# Reading a nanobody's grip on PqqD

## The surface under the binder

The target is PqqD, coenzyme PQQ synthesis protein D, from the unclassified Parcubacteria group. The binder is a nanobody, a single antibody domain that reaches its target mainly through three loops: CDR1, CDR2 and CDR3.

Target sequence: MSKTRPLIDDKKAKIGKSSLFKKTDEGLFVVNLKTGLYYTINGSGEHIWLAIKKGKKPRQIVKDLAKRFRIKIEKAEREVVSYLEKLEKEKLIIRCR

Starting binder sequence: QVQLVESGGGLVQAGGSLRLSCAASGSTSGIKGMGWYRQAPGKQRELVAVIRLSGDPIYADSVEGRSTISSDNAKNTVYLQLSSLKPEDTAVYYCNARVKTGDDLSVHDLYWGQGTQVTVSS

The predicted pose of the binder on its target:
Amino acid sequence: MSKTRPLIDDKKAKIGKSSLFKKTDEGLFVVNLKTGLYYTINGSGEHIWLAIKKGKKPRQIVKDLAKRFRIKIEKAEREVVSYLEKLEKEKLIIRCR
Amino acid sequence: QVQLVESGGGLVQAGGSLRLSCAASGSTSGIKGMGWYRQAPGKQRELVAVIRLSGDPIYADSVEGRSTISSDNAKNTVYLQLSSLKPEDTAVYYCNARVKTGDDLSVHDLYWGQGTQVTVSS
């Protein structure tokens, strides 16, 4: 048992059908059509969002984020896991089962 | 607190146009975006258009090309120009405003107007 860190669930997420977005100077302007809530998504969140749109699996998103932002893979994994949970809580994405 | 008052609704013939207005009052300095939603009888409320006050609009597919959302920030007012109206556009149109109070995705105050009726006759 060499690693005890929980492995990321690598099943794809996808942008919810009720989620619209547009690139702006401040990042992504995102709208949840069902709740009426608006969001600005920027920085690493913007990178994660666009990777989901391209259909990348969570582990690939972690690798891309770590490389893009020059951070340790373990830190990138924590950020991706946390952000996917936030997006799902806001009903902006759907986690595949 | 934010109060929203819609106006400009009414009866119009198919193919016609209407301009809806939504004026915000009260504690308006925190408003980050405003939008228009509609609800037809027996249907769920659906988005028509939203705009950030910086001028970045998003439109629902059902009204793209037939609507324009704009804002007058000096008056804290957002407008929805509807054109080429069809009987299926008949609905109560609601304005809303989002006031962000933090930098968290889960923190938002959302205010709704009372609605204005749009009726399109065939």

Numbering runs straight along each chain as shown, not by an antibody scheme.

The nanobody covers the strands of PqqD and the edge of a neighboring helix. In the starting model, CDR2 lies over target Leu20, Phe21, Lys22, Phe29 and Val31, near the polar pair Thr24 and Glu26. CDR3 crosses target Leu37, Tyr38, Tyr39 and Ile41 and reaches Tyr83 on the helix. The surface is largely greasy and aromatic, with charges around its rim.

Structures and outcomes here are all computed, none measured. Each step edits the current lead, and the result replaces it only if it is predicted to bind better.

## CDR2 and the far end of CDR3

Would the R52D, V107P variant outcompete the starting design, the first lead?

Prediction: Yes, plausibly by a large margin, so both edits carry forward. In CDR2, binder Arg52 packs on target Phe29, hydrogen-bonds to Thr24 and pairs with the opposite charge of Glu26; Asp52 keeps only Phe29. In CDR3, Val107 has no steady contact and Pro107 just grazes Glu90. Binder Lys32 now forms a salt bridge with Glu26, which perhaps makes up for the lost arginine. That alone hardly explains so large a gain, and the edits' shares can't be separated.

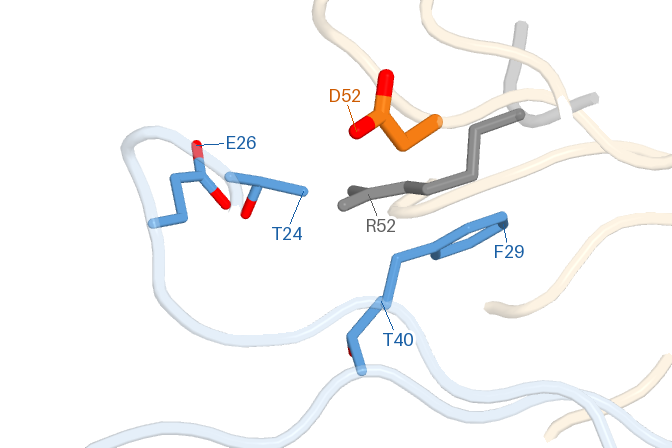
Close-up of R52D near target Thr24, Glu26, Phe29 and Thr40, with the old side chain gray, the new one orange and the target's residues blue. Only one of the repeated predictions is pictured each time, with dashes for its possible hydrogen bonds; a bond that most other predictions lack is treated as absent in the text.

Are P107L and L110M, both in CDR3, harmful or helpful together?

Prediction: Harmful, apparently, and strongly so; the lead stays. Pro107 only brushes target Glu90, whereas Leu107 packs on Leu37 and Tyr39. Leu110 sits on Tyr38, and Met110 covers Leu37 as well. Binder Asp104 loses its packing on Ile41, but the edited positions gain greasy contact, so the contacts don't really explain the drop.

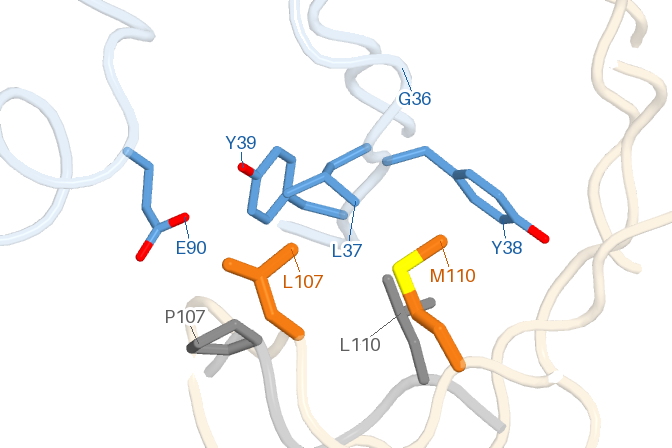
Close-up of P107L and L110M, with target Gly36, Leu37, Tyr38, Tyr39 and Glu90.

How does the G30S, D52L variant stack up against the current lead on binding?

Prediction: Behind it, so neither edit is kept. Residue 30, in CDR1, has no steady contact as glycine or serine. In CDR2, Asp52 and Leu52 both pack on target Phe29. The losses lie elsewhere: binder Lys32 gives up its salt bridge with Glu26 and its packing on Thr40, and the backbone of Arg98 loses a hydrogen bond to Tyr38. Those missing polar contacts probably outweigh new packing of binder Leu47 on Leu33.

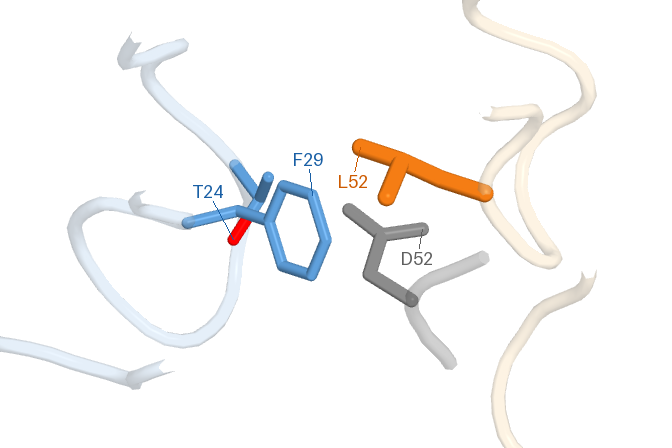
Close-up of D52L beside target Thr24 and Phe29.

My supervisor asks me to check this one: is the I58L, L110F version a better binder than the current lead?

Prediction: No, it is expected to be a much poorer one, and the lead stands. In CDR2, Ile58 packs on target Lys22, Phe29 and Val31; in CDR3, Leu110 packs on Tyr38. With both edits, the model finds no placement it can trust, so there are no new contacts to compare. Isoleucine and leucine are equally greasy but differently shaped, which may matter here, though L110F could be just as responsible.

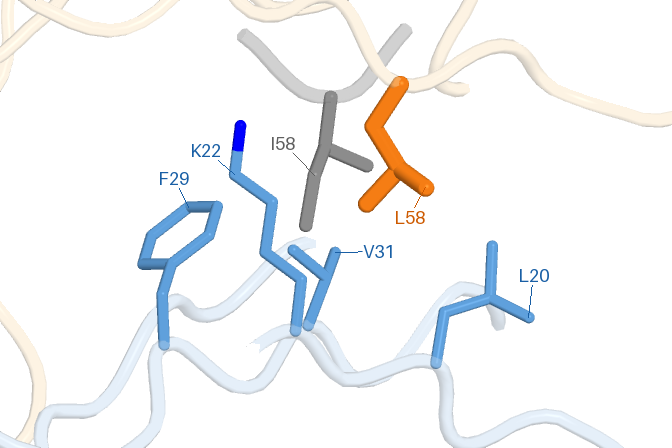
Close-up of I58L, with target Leu20, Lys22, Phe29 and Val31.

Would the D56G variant, a single edit in CDR2, outcompete the current lead for the target?

Prediction: Yes, plausibly it would, and Gly56 carries forward. Asp56 packs on target Lys22, while Gly56 hardly reaches it. The whole pose shifts: binder Tyr37 swaps a hydrogen bond to the backbone of Gly36 for one to Tyr38, with packing there too, and Leu47 reaches Leu33. Lys32 loses its packing on Thr40, and Gly33 its backbone hydrogen bond to Tyr38. The gain belongs to this edit, but such mixed contacts don't settle its cause.

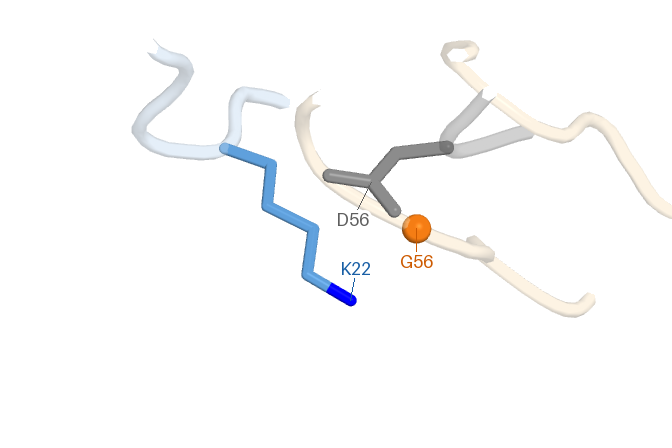
Close-up of D56G near target Lys22.

## The loops around Tyr38 and Glu26

Is the set K32S, P57I, K100H, L110K harmful or helpful?

Prediction: Harmful, apparently, by a wide margin, so the lead is unchanged. In CDR1, Lys32 pairs with target Glu26, and Ser32 touches nothing steadily. In CDR3, Lys100 packs on Thr40 and His100 does not, while residue 110 moves from Tyr38 to Leu37. Ile57, in CDR2, keeps proline's backbone hydrogen bond to Lys22. The pose shifts as well. Serine is probably too small to replace what lysine did, but four edits arrive together and none can be blamed alone.

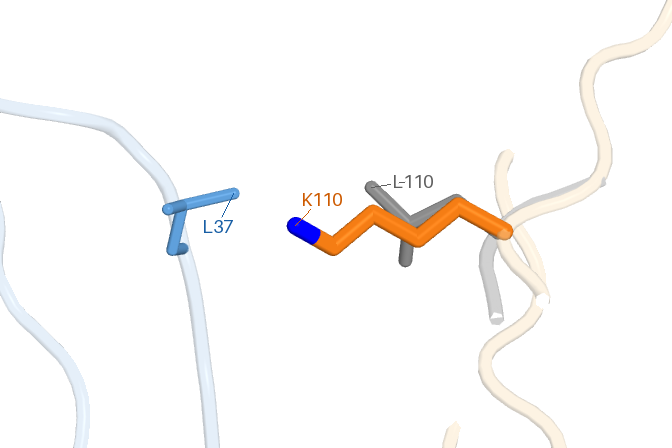
Close-up of L110K near target Leu37, with the old binder laid onto the new pose.

How does the G102D variant, a lone CDR3 edit, stack up against the current lead?

Prediction: Far behind it, and glycine stays. Neither Gly102 nor Asp102 has a steady contact with the target, and no other contact changes. The edit adds a negative charge and some bulk, but nothing in the contacts shows why that should cost so much.

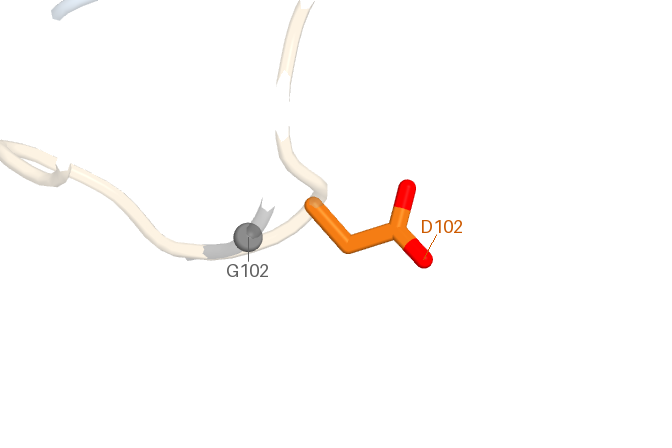
Close-up of G102D, with no target residue close enough to be drawn.

Another one to check: is the version with S106D and H108F, both in CDR3, a better binder than the current lead?

Prediction: No, it looks like a far poorer binder, and the lead holds. Asp106 gains a salt bridge with target Lys86, where Ser106 only skims Tyr38 and Tyr39. His108 packs on those tyrosines and hydrogen-bonds to Tyr38 and Thr40; Phe108 keeps the packing alone. A phenylalanine side chain cannot hydrogen-bond, so the lost polar contacts probably outweigh the new salt bridge.

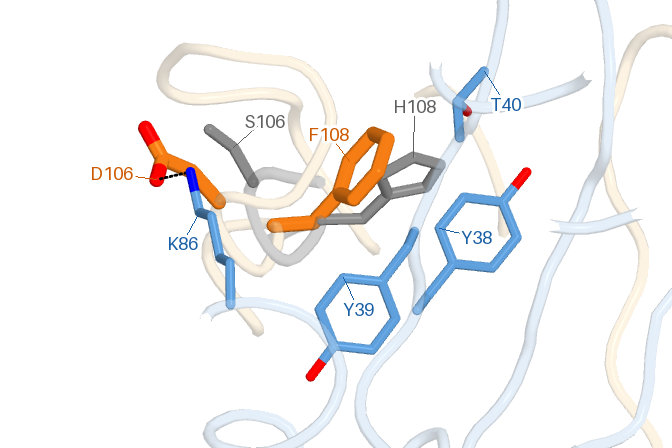
Close-up of S106D and H108F, with target Tyr38, Tyr39, Thr40 and Lys86.

## The CDR2 turn and the Tyr83 side

Would the G55R, K100T variant outcompete the current lead?

Prediction: No, plausibly it would lose badly, and neither edit is kept. Gly55, at the CDR2 turn, gives target Lys22 a backbone hydrogen bond, and Lys100 in CDR3 packs on Thr40. The edited complex has no placement firm enough to read. Arginine's bulk at the tight spot held by glycine is a possible cause, but K100T comes with it.

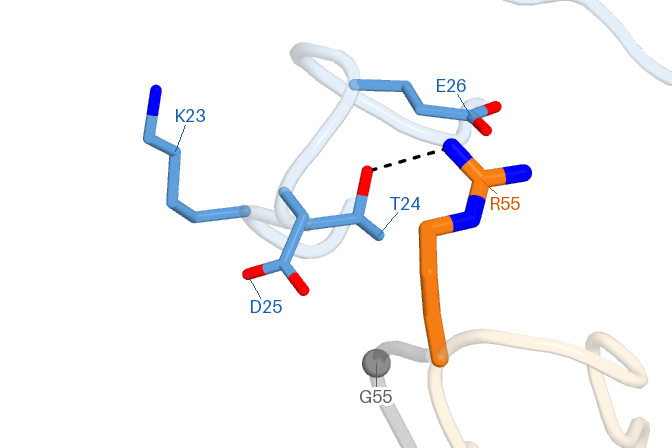
Close-up of G55R near target Lys23, Thr24, Asp25 and Glu26.

Are D104N and L110K, both in CDR3, harmful or helpful?

Prediction: Harmful, apparently, so the lead remains. Asp104 packs on target Ile41 and Tyr83 and hydrogen-bonds to Tyr83 and the backbone of Asn42. Asn104 holds on to Ile41 and Asn42 but loses Tyr83. Lys110 gives up Leu110's packing on Tyr38 for a faint touch on Leu37. Losing the hydrogen bond to Tyr83 probably hurts, though L110K may share the cost.

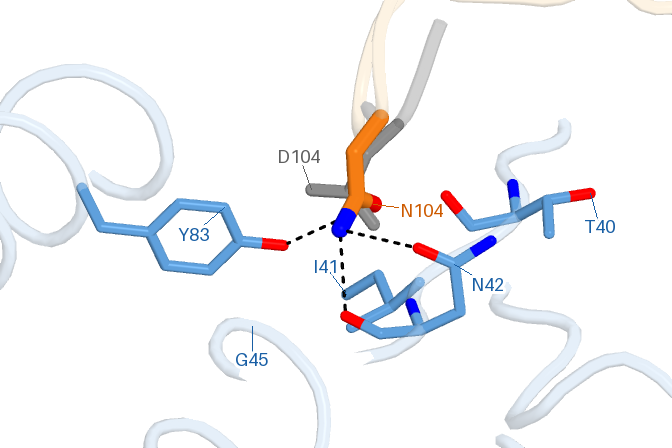
Close-up of D104N, with target Thr40, Ile41, Asn42, Gly45 and Tyr83.

How does the G56W, D104L variant stack up against the current lead?

Prediction: Far behind it, and both edits are dropped. In CDR2, Trp56 packs on target Lys22, which Gly56 barely reaches. In CDR3, Leu104 packs widely, on Tyr39, Ile41, Tyr83, Lys86 and Leu87, but loses the aspartate's hydrogen bonds to Tyr83 and Asn42. The pose shifts too. Leucine's side chain cannot hydrogen-bond, and extra greasy contact apparently doesn't make up for that, although Trp56 may also contribute.

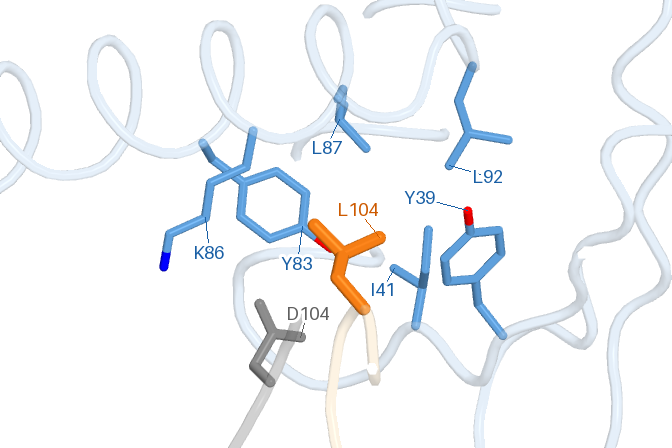
Close-up of D104L near target Tyr39, Ile41, Tyr83, Lys86, Leu87 and Leu92, with the old binder laid onto the new pose.

One more to verify: is the version with D52K and I58M, both in CDR2, a better binder than the current lead?

Prediction: No, it is expected to be much poorer, so the lead stays. Asp52 packs on target Thr24 and Phe29, while Lys52 has no steady contact. Met58 still covers Leu20, Lys22 and Phe29, and adds Phe21. The empty spot at residue 52 is the clearer loss, but the edits are not tested apart.

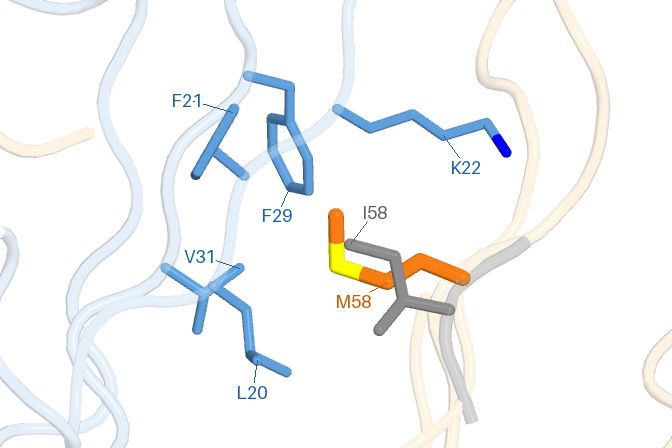
Close-up of I58M, with target Leu20, Phe21, Lys22, Phe29 and Val31.

## CDR3 over the central strands

Would the R98E, H108F variant outcompete the current lead?

Prediction: No, plausibly it would lose by a lot, and both original residues stay. Arg98 packs on target Phe29 and Tyr38; His108 packs on Tyr38 and Tyr39 and hydrogen-bonds to Tyr38 and Thr40. The model can't place the edited binder with confidence, so its contacts are unknown. Phenylalanine again removes histidine's polar side chain, a likely cost, while R98E reverses a charge in the same step.

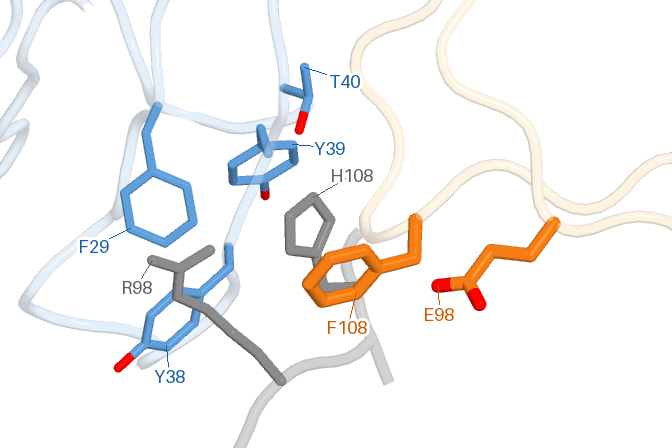
Close-up of R98E and H108F, with target Phe29, Tyr38, Tyr39 and Thr40.

Is P107I, on its own in CDR3, harmful or helpful?

Prediction: Harmful, apparently, and proline stays. Pro107 now packs on target Leu37 and Tyr39, and Ile107 keeps only Leu37. Binder Ser54 also loses Asp25, and Tyr37 trades its contacts with Tyr38 for Gly36. Less contact with Tyr39 may play a part, but it can't be the whole story, since Leu107 reached both residues earlier and its variant fell too.

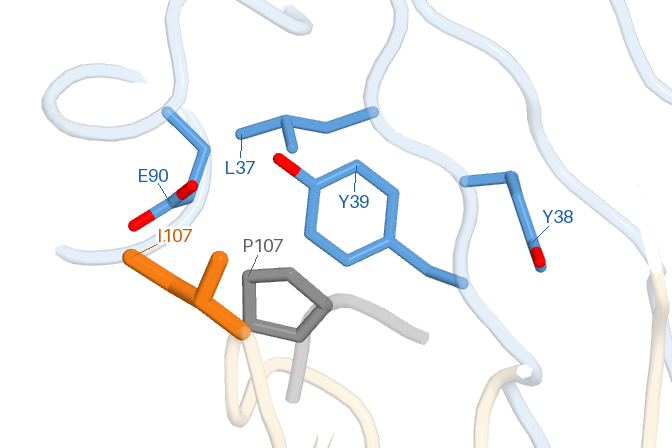
Close-up of P107I near target Leu37, Tyr38, Tyr39 and Glu90.

How does the G55N, P107W variant stack up against the current lead?

Prediction: Far behind it, and neither edit is kept. Gly55 in CDR2 offers its backbone hydrogen bond to target Lys22, and Pro107 in CDR3 packs on Leu37 and Tyr39. With the edits, no placement is reliable. Both new side chains are larger than the old ones, so crowding is a fair guess, but no more than that.

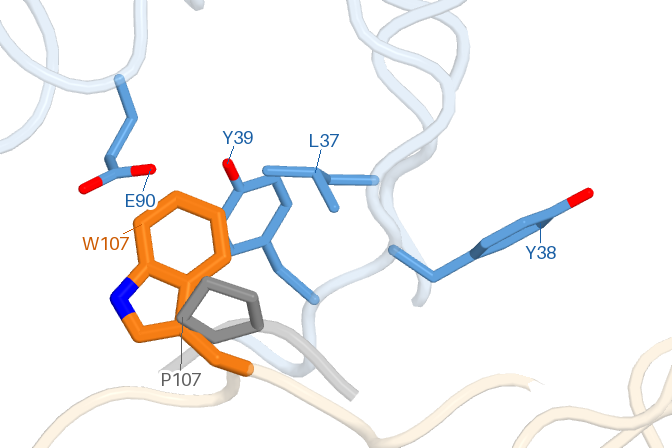
Close-up of P107W near target Leu37, Tyr38, Tyr39 and Glu90, with the variant laid onto the earlier design's pose.

## CDR1 beside CDR2 and CDR3

This one needs checking too: is the version with K32F, P57A, G102D and L110Y a better binder than the current lead?

Prediction: Yes, it is expected to be the better binder, and all four edits carry forward. In CDR1, Phe32 gives up lysine's salt bridge with target Glu26 and packs on Phe29, Tyr38, Tyr39 and Thr40. In CDR3, Tyr110 packs on Leu37 and Tyr38, and its side chain hydrogen-bonds to the backbone of Tyr38. Ala57 keeps the backbone hydrogen bond to Lys22, and Asp102 still touches nothing. Phenylalanine probably suits this aromatic patch, but the gain belongs to the set. G102D fell sharply when tried alone.

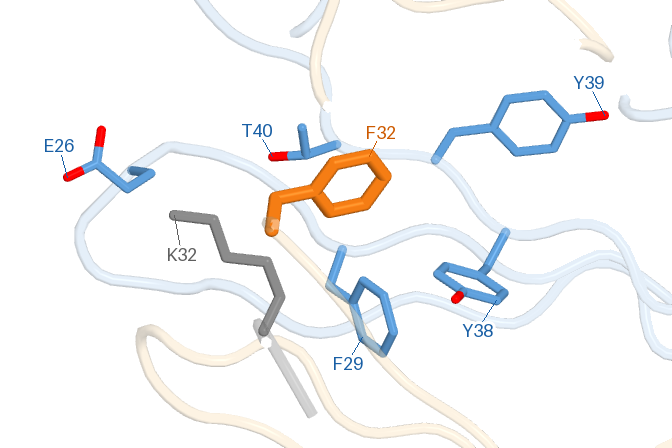
Close-up of K32F, with target Glu26, Phe29, Tyr38, Tyr39 and Thr40.

Would the L53R, Y110E variant outcompete the current lead?

Prediction: Yes, plausibly it would, and both edits carry forward. In CDR2, Leu53 has no steady contact, while Arg53 packs on target Glu26. In CDR3, Glu110 drops tyrosine's contacts with Tyr38 and barely meets Leu37. Nearby, Asp52 gains a hydrogen bond to Thr24, and Ser54 packs on Asp25. Arginine's positive charge beside Glu26 is a likely help; what Y110E adds or costs is unclear.

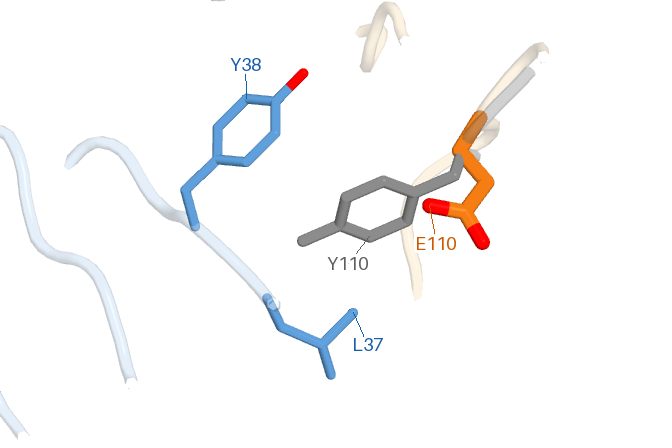
Close-up of Y110E near target Leu37 and Tyr38.

Are A57I in CDR2 and D104E in CDR3 harmful or helpful?

Prediction: Neither, apparently; the variant looks level with the lead, which stays as it is. Ile57 keeps the backbone hydrogen bond to target Lys22. Glu104 keeps Ile41 and Tyr83, including the hydrogen bond to Tyr83, and adds one to the backbone of Asn42. Lys100 gains a salt bridge with Glu26 as Arg53 loses its packing there. Glutamate has the same charge as aspartate, which may be why so little changes.

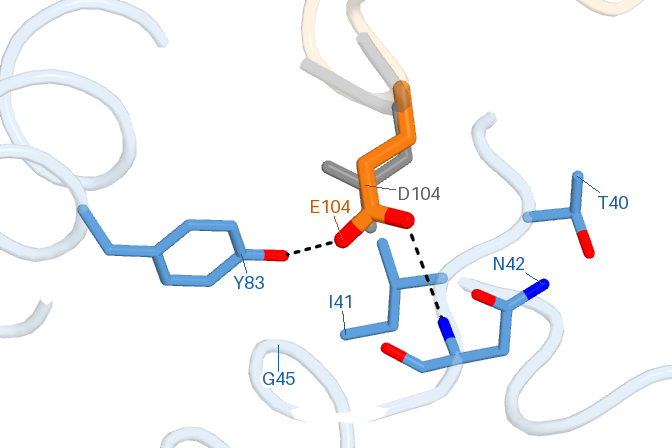
Close-up of D104E, with target Thr40, Ile41, Asn42, Gly45 and Tyr83.

How does the G33I, D52E, R98A, D103E variant stack up against the current lead?

Prediction: Far behind it, and none of the edits is kept. In CDR1, Ile33 packs on target Phe29 and Tyr38 but loses glycine's backbone hydrogen bond to Tyr38, and neighboring Phe32 loses Tyr38, Tyr39 and Thr40. In CDR2, Glu52 drops the hydrogen bond to Thr24. In CDR3, Ala98 loses arginine's hydrogen bonds to Tyr38, and Glu103 loses aspartate's salt bridge with Lys86. So many lost polar contacts probably add up, with no single edit to blame.

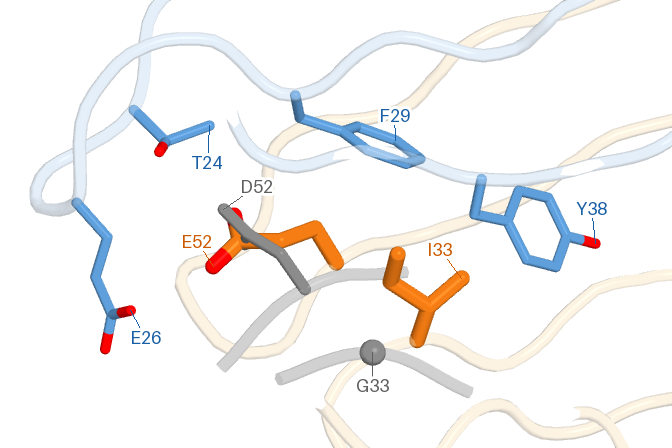
Close-up of G33I and D52E, with target Thr24, Glu26, Phe29 and Tyr38.

## The whole interface

The overall best is the lead set by L53R and Y110E, predicted to bind far better than the starting design.

Final binder sequence: QVQLVESGGGLVQAGGSLRLSCAASGSTSGIFGMGWYRQAPGKQRELVAVIDRSGGAIYADSVEGRSTISSDNAKNTVYLQLSSLKPEDTAVYYCNARVKTDDDLSPHDEYWGQGTQVTVSS

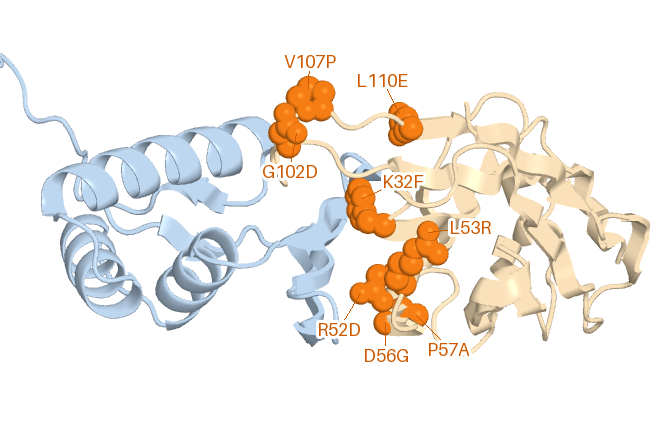
The whole final complex, with the target pale blue, the binder pale orange and the side chains that differ from the start shown as orange spheres.

## What this target wants from a binder

The predictions favor a greasy core with well-placed polar contacts around it. In CDR2, Ile58 covers target Leu20, Phe21, Lys22, Phe29 and Val31; leucine and methionine there both came in losing pairs, so isoleucine is the safer choice. In CDR1, an aromatic residue at 32 suits Tyr38, Tyr39 and Thr40, though Phe32 was only tested within a set.

Around that core, polar side chains do much of the work. Asp52 meets Thr24 and Phe29, and its leucine, lysine and glutamate variants all fell, each alongside other edits. An acid at 104 that hydrogen-bonds to Tyr83 looks valuable: glutamate held level, while asparagine and leucine lost that bond and fell. Arg98 and Asn96 serve Tyr38, Asp103 pairs with Lys86, and Arg53 sits well by Glu26.

Some positions seem to want little or no side chain. Glycine at 56 is favored over aspartate by a direct test, and bulk at Gly55 is best avoided, though both attempts there had company. Proline at 107 is favored directly over isoleucine, and its leucine and tryptophan variants also fell. Phenylalanine at 108 is a poor bet, having failed in both pairs that carried it.

Two positions call for caution. Residue 110 ends as a glutamate with little contact, so its role is unsettled. Asp102 looks harmful alone yet sits in the best design, a reminder that an edit's predicted effect depends on the residues around it.